An antibody against the bacterial UPF0235 protein VR67_13490 faced a problem of mixed chemistry. The site was made largely of loops, with charged side chains, histidines and exposed backbone alongside a few nonpolar residues. Covering such a surface strips water from polar groups, which then need new partners.

The target sequence: MLDIREDTGGVTIRVRVQPRASKNQLAGEMDGALKVRLAAPPVDGAANRSCCEFIAGLLGVAKTRVEIVHGHTGRNKTVRVAGITAVEARDRLKY

The starting antibody Fv: VH: EVQLVQSGAEVKKPGSSVKVSCKASGGTFSDFLYSWVRQAPGQGLEWMGAIDTFQDTANYAQKFQGRVTITADESTSTAYMELSSLRSEDTAVYYCARLYYFGGSLLYWGQGTLVTVSS VL: NFMLTQPHSVSESPGKTVTISCTRSSGSIADEEVQWYQQRPGSAPTTVIYEDDQRPSGVPDRFSGSIDSSSNSASLTISGLKTEDEADYYCQSNDDSLDALVFGGGTKLTVL

Backbone model:
């Protein structure tokens, strides 16, 4: 159901961001993408950093291993996570 | 308060390059995307590209791919746009704007920089 | 990729209500949020609506935005029209496939 693509160096996950939540949380799956609710930061507009930090926390990896590779300007993002397998990612996300 | 202050107007010859600066204040520079939008005289707004200063990654509109370079210097809180191989149709006001990451909105705009390309 | 089409111009009298349309040529208008910018002559644009219907701080509540999926369009509505509202108005959305911003052609609002 969740679309996780693996290569020899890590995984790629599609993410749909929903802003203005009360807290950061997983919000399920939609069309193979992970739905993520992000709280507004105190200074507004740091969604890409918040997205990467939240994904890193969910997967138990260092923040520097998570980057957005597509969708920097929009809510639909493609995120790459280095040094993890698809099996490990599915297990940690429980989807 | 957020302010985006751009470099001054420039007059350029065809075939040359121009580099416009956009100094940001208010907030953490590396938290945001900075977009470049131009407007030819009497024309509408045209998106050129943006830089994600968090990841130091730029992306460009197809029309400008190969002629535009967008960079940022965190130590001076300044974004730059360089347009090469200038032509008369590149005469425009060039704006920087700070992207609000949700939905691509441009909440804060610089004052604009007029670039005139003439022989 | 897609285009956003706006009427070239609209006009209306002070105190009245005007609506400016923004029609998306392909794909759904609901796929990505729509922003609206106001640009007075000689000035930089300013944001009057973001995320379809949100007003930045300082924008009066007589400015409103809406989405109509059936006509595949967004609308900016300005009620209680004032002479100071005379400006160019641009809609904007995101092309997800290109990771790029797309602007409408702009609408000149004249307040007579």
């Amino acid at each position: 159901m969740l679309d996780i693509r693996e290569d020899t160096g890590g995984v790629t996950i599609r993410v749909r961001v929903q802003p203005r939540a009360s807290k950061n949380q997983l919000a399920g799956e939609m069309d193979g993408a992970l739905k993520v609710r992000l709280a507004a930061p105190p200074v507004d507009g740091a969604a890409n950093r918040s997205c990467c930090e939240f994904i890193a926390g969910l997967l138990g990896v260092a923040k520097t291993r998570v980057e957005i590779v597509h969708g920097h300007t929009g809510r639909n993002k493609t995120v790459r996570v280095a040094g993890i397998t698809a099996v490990e990612a599915r297990d940690r996300l429980k989807y | 308060e957020v302010q985006l202050v751009q470099s001054g107007a420039e007059v350029k010859k065809p075939g040359s390059s121009v580099k416009v600066s956009c100094k940001a204040s208010g907030g953490t520079f590396s938290d945001f995307l900075y977009s470049w939008v131009r407007q030819a005289p009497g024309q509408g707004l045209e998106w050129m590209g943006a830089i994600d200063t968090f990841q130091d990654t730029a992306n460009y509109a197809q029309k400008f791919q190969g002629r535009v370079t967008i960079t940022a210097d965190e130590s001076t809180s300044t974004a730059y746009m360089e347009l090469s191989s200038l032509r008369s149709e590149d005469t425009a006001v060039y704006y920087c704007a700070r992207l609000y990451y949700f939905g691509g909105s441009l909440l804060y705009w610089g004052q604009g920089t007029l670039v005139t390309v003439s022989s | 990729n897609f285009m956003l089409t706006q009427p070239h111009s609209v006009s209306e009298s002070p105190g009245k209500t005007v609506t400016i349309s923004c029609t998306r040529s392909s794909g759904s208008i609901a796929d990505e949020e729509v922003q609206w910018y106001q640009q007075r002559p000689g000035s930089a644009p300013t944001t009057v609506i973001y995320e379809d219907d949100q007003r930045p701080s300082g924008v009066p509540d007589r400015f409103s935005g809406s989405i109509d999926s059936s006509s595949n369009s967004a609308s900016l509505t300005i009620s209680g029209l004032k002479t100071e509202d005379e400006a160019d108005y641009y809609c904007q959305s995101n092309d997800d496939s290109l990771d790029a911003l797309v602007f409408g052609g702009g609408t000149k609002l004249t307040v007579l």

Residues were numbered sequentially along each chain, not by an antibody convention. Every structure was predicted, and every change in binding was scored by a computational model rather than measured. Each candidate was built on, and compared with, the best design so far, called the incumbent.

The first candidate combined heavy-chain p.Phe54Ile with light-chain p.Asp31Gly/p.Asp99Phe and scored far below the start. Heavy-chain Phe54 had rested against target Asn48, Arg49 and Cys52, while light-chain Asp99 had hydrogen-bonded to the backbone of target Gly71, His72 and Thr73. A phenyl ring cannot make those bonds, but with simultaneous changes and no reliable structure, the blame could not be divided.

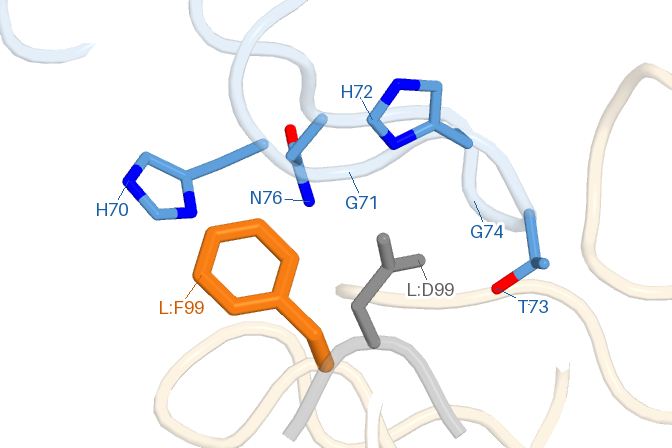
Light-chain p.Asp99Phe near target Gly71, His72 and Thr73, with the old side chain gray, the new one orange and target residues blue. Only one of the repeated predictions is pictured each time, with dashes for its possible hydrogen bonds; the discussion ignores those that don't recur across predictions.

Heavy-chain p.Ser30Gly/p.Phe54Asn/p.Gly103Leu was predicted to be deleterious. The complex could not be modelled confidently. Losing the aromatic packing at position 54 may have mattered, as may adding bulk where Gly103 had only grazed target Thr73.

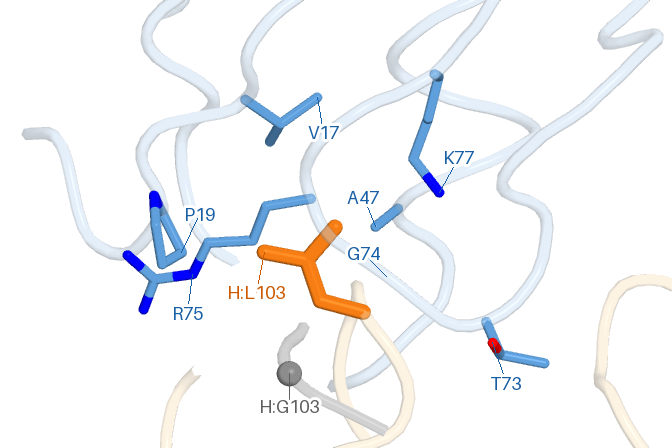
Heavy-chain p.Gly103Leu, laid onto the earlier design's pose, near target Thr73, Gly74 and Arg75.

Heavy-chain p.Tyr101Leu with light-chain p.Leu101Phe was predicted to be roughly neutral and was not kept. The heavy-chain position traded contact with target Gly45, Ala46 and Ala47 for Pro41, while the light-chain phenylalanine leaned more fully on target Thr73. Either both changes mattered little or they offset each other.

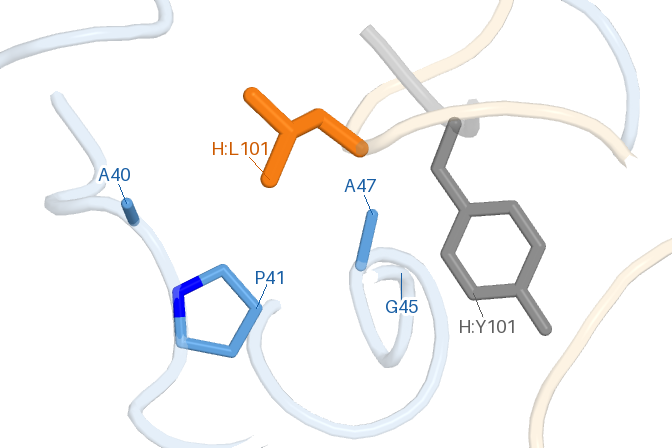
Heavy-chain p.Tyr101Leu near target Pro41, Gly45 and Ala47, with the old binder laid onto the new pose.

The next candidate, heavy-chain p.Gly104Asn with light-chain p.Glu33Arg/p.Leu101Ile, was inferior by the score. Heavy-chain Gly104 had shared a backbone hydrogen bond with target Thr73, and light-chain Glu33 a salt bridge with target Arg75. No dependable pose emerged, but setting arginine against arginine was a plausible liability.

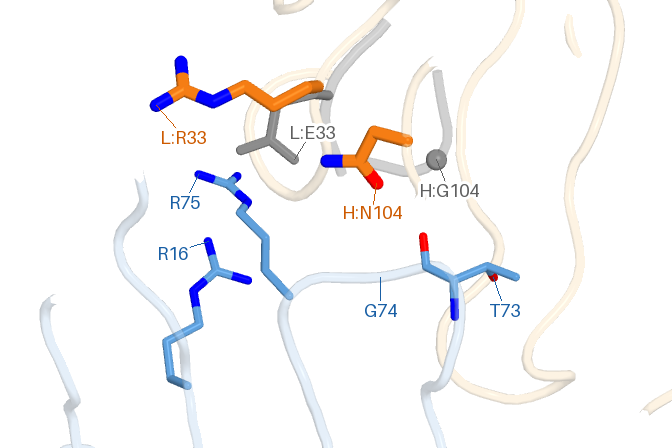
Light-chain p.Glu33Arg and heavy-chain p.Gly104Asn near target Thr73, Gly74 and Arg75.

Light-chain p.Glu51Arg, alone, scored below the incumbent. The glutamate had formed a salt bridge with target Arg20. Although the new arrangement was uncertain, reversing the charge probably turned attraction into repulsion.

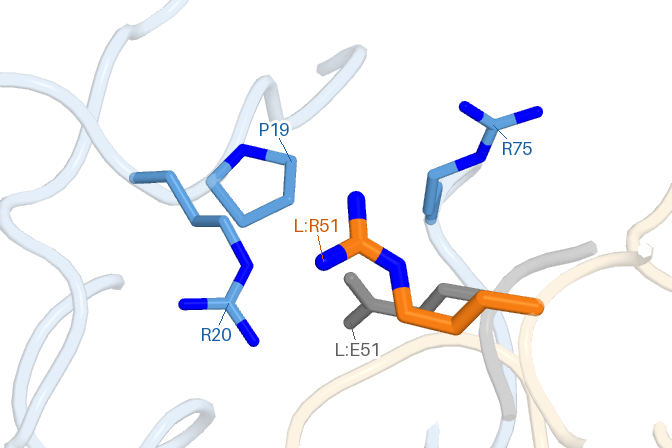
Light-chain p.Glu51Arg beside target Pro19, Arg20 and Arg75.

Heavy-chain p.Thr57Gln/p.Tyr101Gly scored above the start and became the incumbent. Both positions gave up contact: Gln57 only brushed target Ile68 and His72, and Gly101 target Pro41 and Ala47. Elsewhere, however, the backbones of heavy-chain Phe102 and light-chain Ala30 gained hydrogen bonds to target Arg75, and heavy-chain Asp31 packed against target Arg49. Glycine may have let its loop settle, though neither mutation was tested alone.

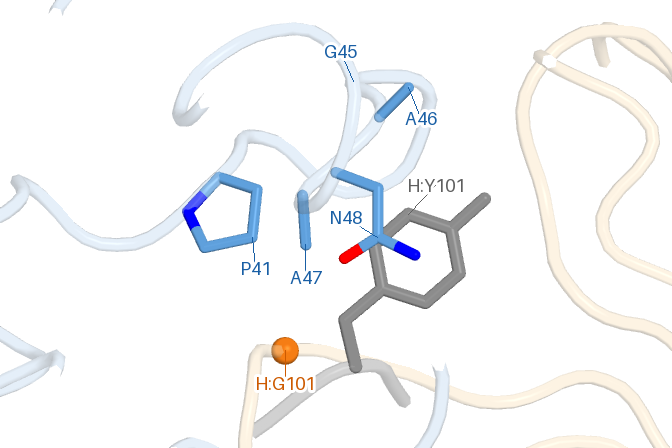
Heavy-chain p.Tyr101Gly near target Pro41, Gly45, Ala46 and Ala47.

Heavy-chain p.Asp31Tyr/p.Tyr100Trp with light-chain p.Ser97Val was predicted to be strongly deleterious. In the heavy chain, Asp31 had formed a salt bridge with target Arg49, and Tyr100 had hydrogen-bonded to the backbone of target Pro41. Removing the charge and enlarging the ring could have disturbed both, but no trustworthy structure was available to check.

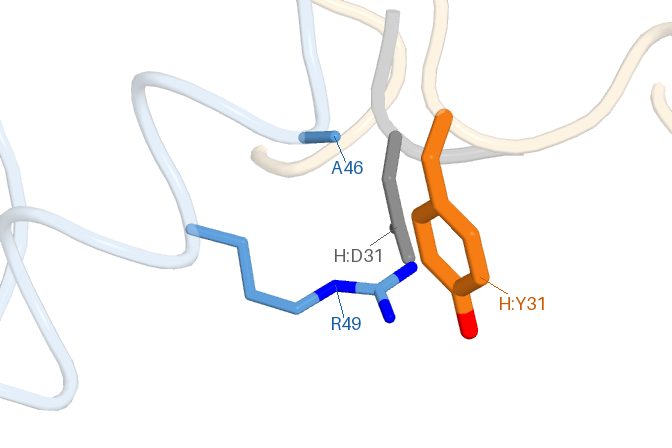
Heavy-chain p.Asp31Tyr beside target Ala46 and Arg49.

Combining heavy-chain p.Gln57Leu/p.Tyr100Met with light-chain p.Asn94Thr gave an inferior score. Heavy-chain Met100 lost the tyrosine's hydrogen bond and packing with target Pro41 and merely skimmed Val43. Light-chain Thr94 bonded to the backbone of target Thr73 but lacked the asparagine's packing there. Either loss could have contributed.

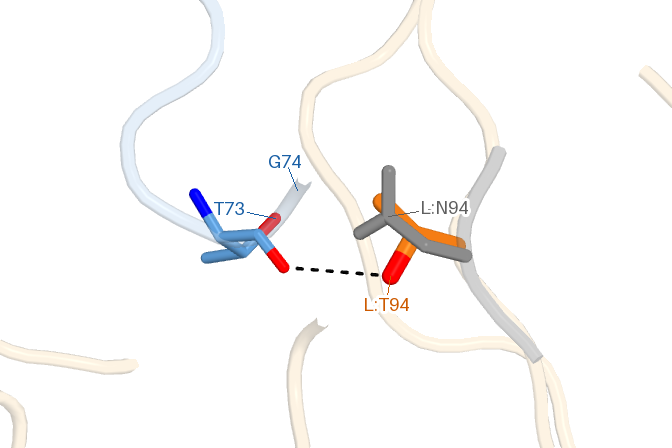
Light-chain p.Asn94Thr beside target Thr73 and Gly74.

Heavy-chain p.Leu33Ile/p.Gln57Thr with light-chain p.Ala30Thr was superior by the score, and all three were carried forward. In the heavy chain, Ile33 still lay against target His72 and Thr73, the restored Thr57 again met that histidine, and Asp52 gained a hydrogen bond to it as light-chain Asp99 lost one. The backbone of light-chain Thr30 now bonded to target Arg16 as well as Arg75. These small adjustments probably improved the fit, but the credit belonged to the set.

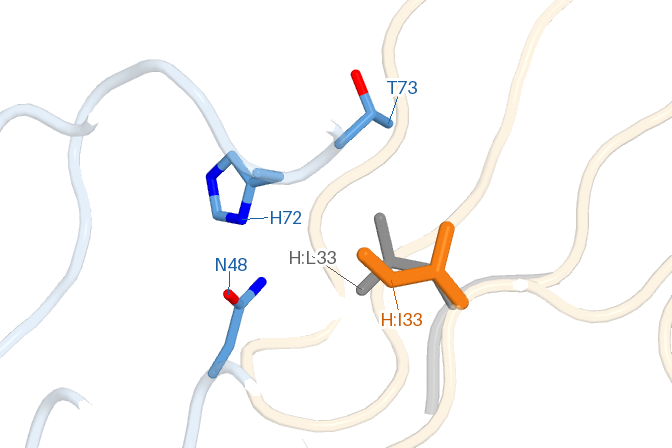
Heavy-chain p.Leu33Ile near target Asn48, His72 and Thr73.

Heavy-chain p.Gln55Asn scored below the new incumbent. Asparagine kept the hydrogen bond to the backbone of target Ile68 but lost the packing against target Glu67 and Ile68. Since both residues end in an amide, glutamine's extra reach seemed to be what counted.

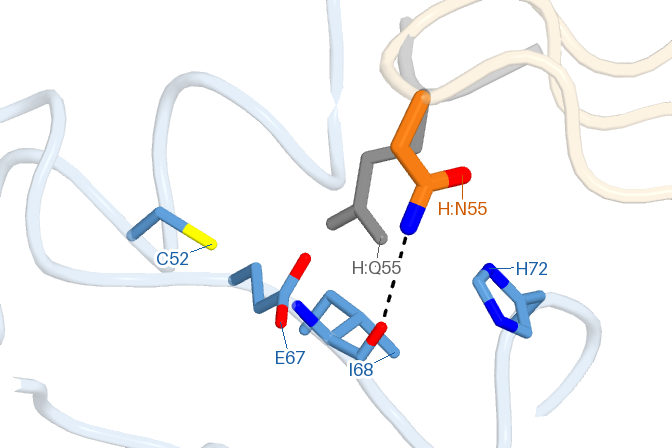
Heavy-chain p.Gln55Asn near target Glu67 and Ile68.

Light-chain p.Asp31Ser/p.Leu101Glu was predicted to be deleterious. Position 31 kept its backbone bonds to target Arg16 and Asn76, and position 101 remained peripheral, so the local contacts explained little. Packing was lost elsewhere, at target Arg20, Arg49 and Thr73, perhaps reflecting a broader shift.

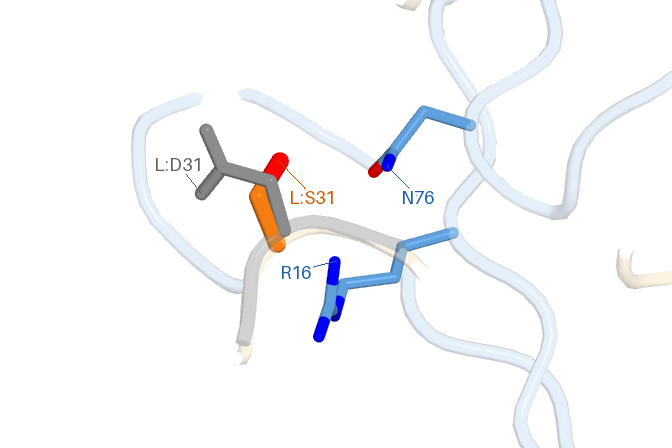
Light-chain p.Asp31Ser beside target Arg16 and Asn76.

With light-chain p.Asn94Tyr, the score fell far below the incumbent's. The ring lay against target Thr73 and Gly74, but the hydrogen bond to Thr73 disappeared. Light-chain Thr30 also lost its backbone bonds to target Arg16 and Arg75, and light-chain Asp31 its bond to that same Arg16. The larger residue had apparently disturbed a neighbouring loop's contacts too.

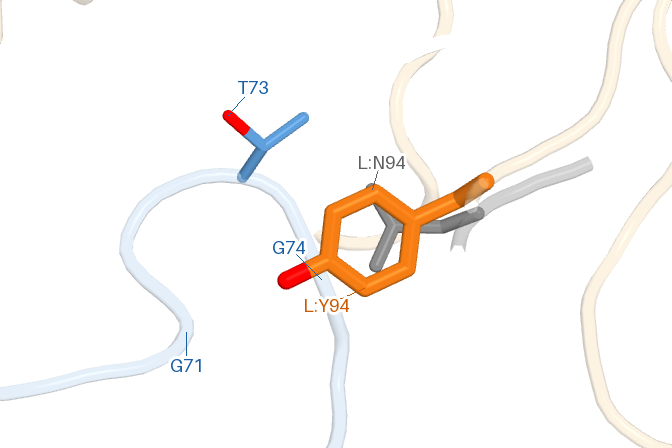
Light-chain p.Asn94Tyr near target Gly71, Thr73 and Gly74.

Heavy-chain p.Ile33Thr/p.Gly103Ser with light-chain p.Asp99Asn was markedly inferior by the score. Heavy-chain Thr33 gave up the packing against target His72 and Thr73. Light-chain Asn99 still bonded to the backbone of target His72, but no longer to Gly71 or Thr73. A carboxylate accepts hydrogen bonds through both oxygens, so an amide probably suited this loop less well, although its share of the loss was not isolated.

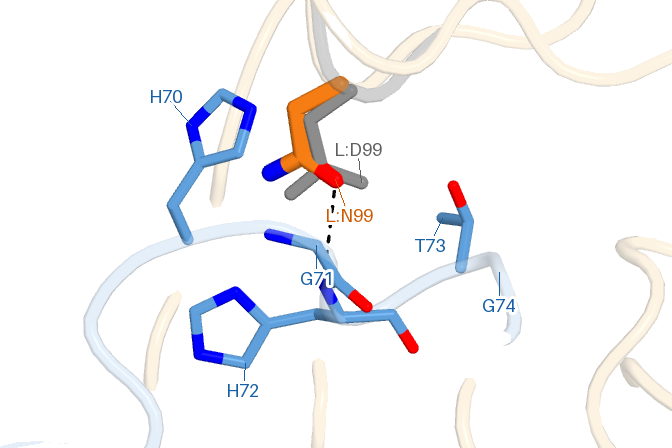
Light-chain p.Asp99Asn beside the target stretch from His70 to Gly74.

A candidate carrying heavy-chain p.Phe54Tyr/p.Gly104Ser and light-chain p.Ala100Gly scored far below the incumbent. Heavy-chain Tyr54 kept the phenylalanine's partners, but Ser104 lost the backbone bond to target Thr73. Light-chain Asp99 also lost its bonds to that threonine, and heavy-chain Phe102 its bond to target Arg75. Glycine permits backbone shapes that other residues resist, which made position 104 a reasonable, unproven suspect.

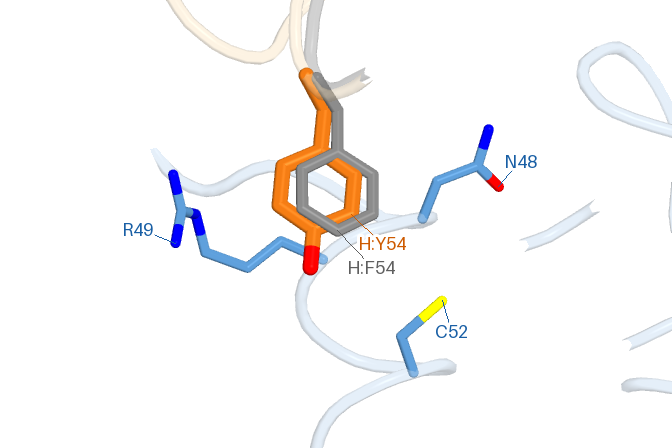
Heavy-chain p.Phe54Tyr beside target Asn48, Arg49 and Cys52.

Light-chain p.Asp96Asn was predicted to be beneficial and joined the incumbent. The residue kept its backbone bond to target His70, while its bond and packing with target Asn76 gave way to a bond to that residue's backbone. Heavy-chain Phe102 also gained contact with target Pro41. Unlike a carboxylate, an amide can donate a hydrogen bond to a backbone carbonyl, which may explain the gain.

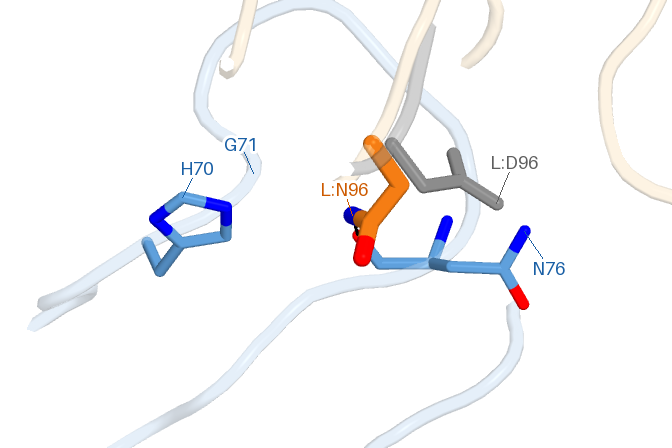
Light-chain p.Asp96Asn near target His70, Gly71 and Asn76.

Light-chain p.Asn94Phe scored below that incumbent. The ring touched target Gly71, Thr73 and Gly74 but offered no hydrogen bond, and light-chain Asp99 lost its bonds to the backbone of target His72 and Thr73. As with tyrosine, added packing apparently failed to repay the disruption of polar contacts.

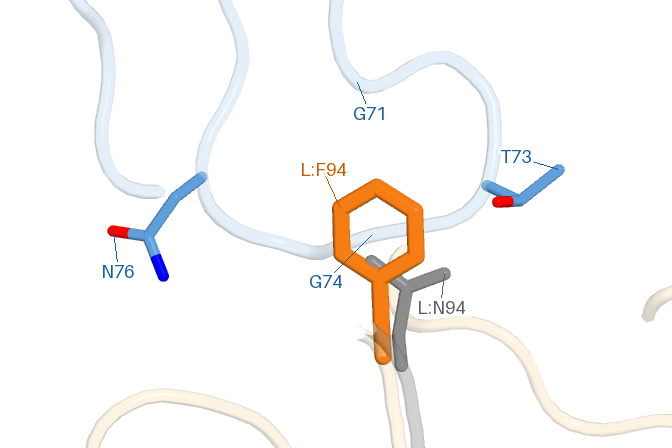
Light-chain p.Asn94Phe near target Gly71, Thr73 and Gly74.

The best design overall carried heavy-chain p.Leu33Ile/p.Tyr101Gly and light-chain p.Ala30Thr/p.Asp96Asn, with heavy-chain position 57 back at threonine. It scored far above the start, and its interface was predicted with confidence.

Its sequence: VH: EVQLVQSGAEVKKPGSSVKVSCKASGGTFSDFIYSWVRQAPGQGLEWMGAIDTFQDTANYAQKFQGRVTITADESTSTAYMELSSLRSEDTAVYYCARLYGFGGSLLYWGQGTLVTVSS VL: NFMLTQPHSVSESPGKTVTISCTRSSGSITDEEVQWYQQRPGSAPTTVIYEDDQRPSGVPDRFSGSIDSSSNSASLTISGLKTEDEADYYCQSNDNSLDALVFGGGTKLTVL

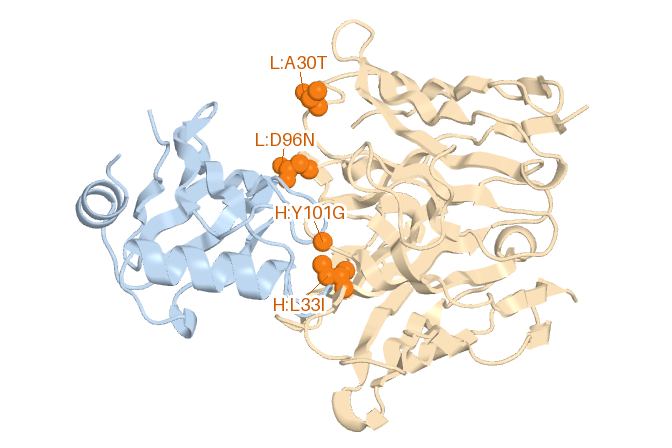
The whole final complex, with the target pale blue, the binder pale orange and side chains that differ from the start as orange spheres.

The predictions favored a binder that satisfied the target loop around Thr73 with compact polar residues: aspartate at light-chain 99, asparagine at light-chain 94 and 96, and the backbone of heavy-chain Gly104. They also favored acids opposite the arginines, with heavy-chain Asp31 facing target Arg49, and light-chain Glu33 and Glu51 facing target Arg75 and Arg20, respectively.

The favored packing came mainly from the heavy chain: aromatic Phe54 against target Asn48, Arg49 and Cys52, aromatic Phe102 in the nonpolar patch around target Val17, Pro19 and Leu38, and the long amide of Gln55 beside target Ile68. Heavy-chain Ile33 and Gly101 and light-chain Thr30 were supported only in combinations. The changes to avoid, by the score, were reversing a salt-bridging charge, shortening heavy-chain Gln55 and placing a ring at light-chain 94. Replacing light-chain Asp99 or heavy-chain Phe54 or Gly104 also looked risky, although none was varied alone.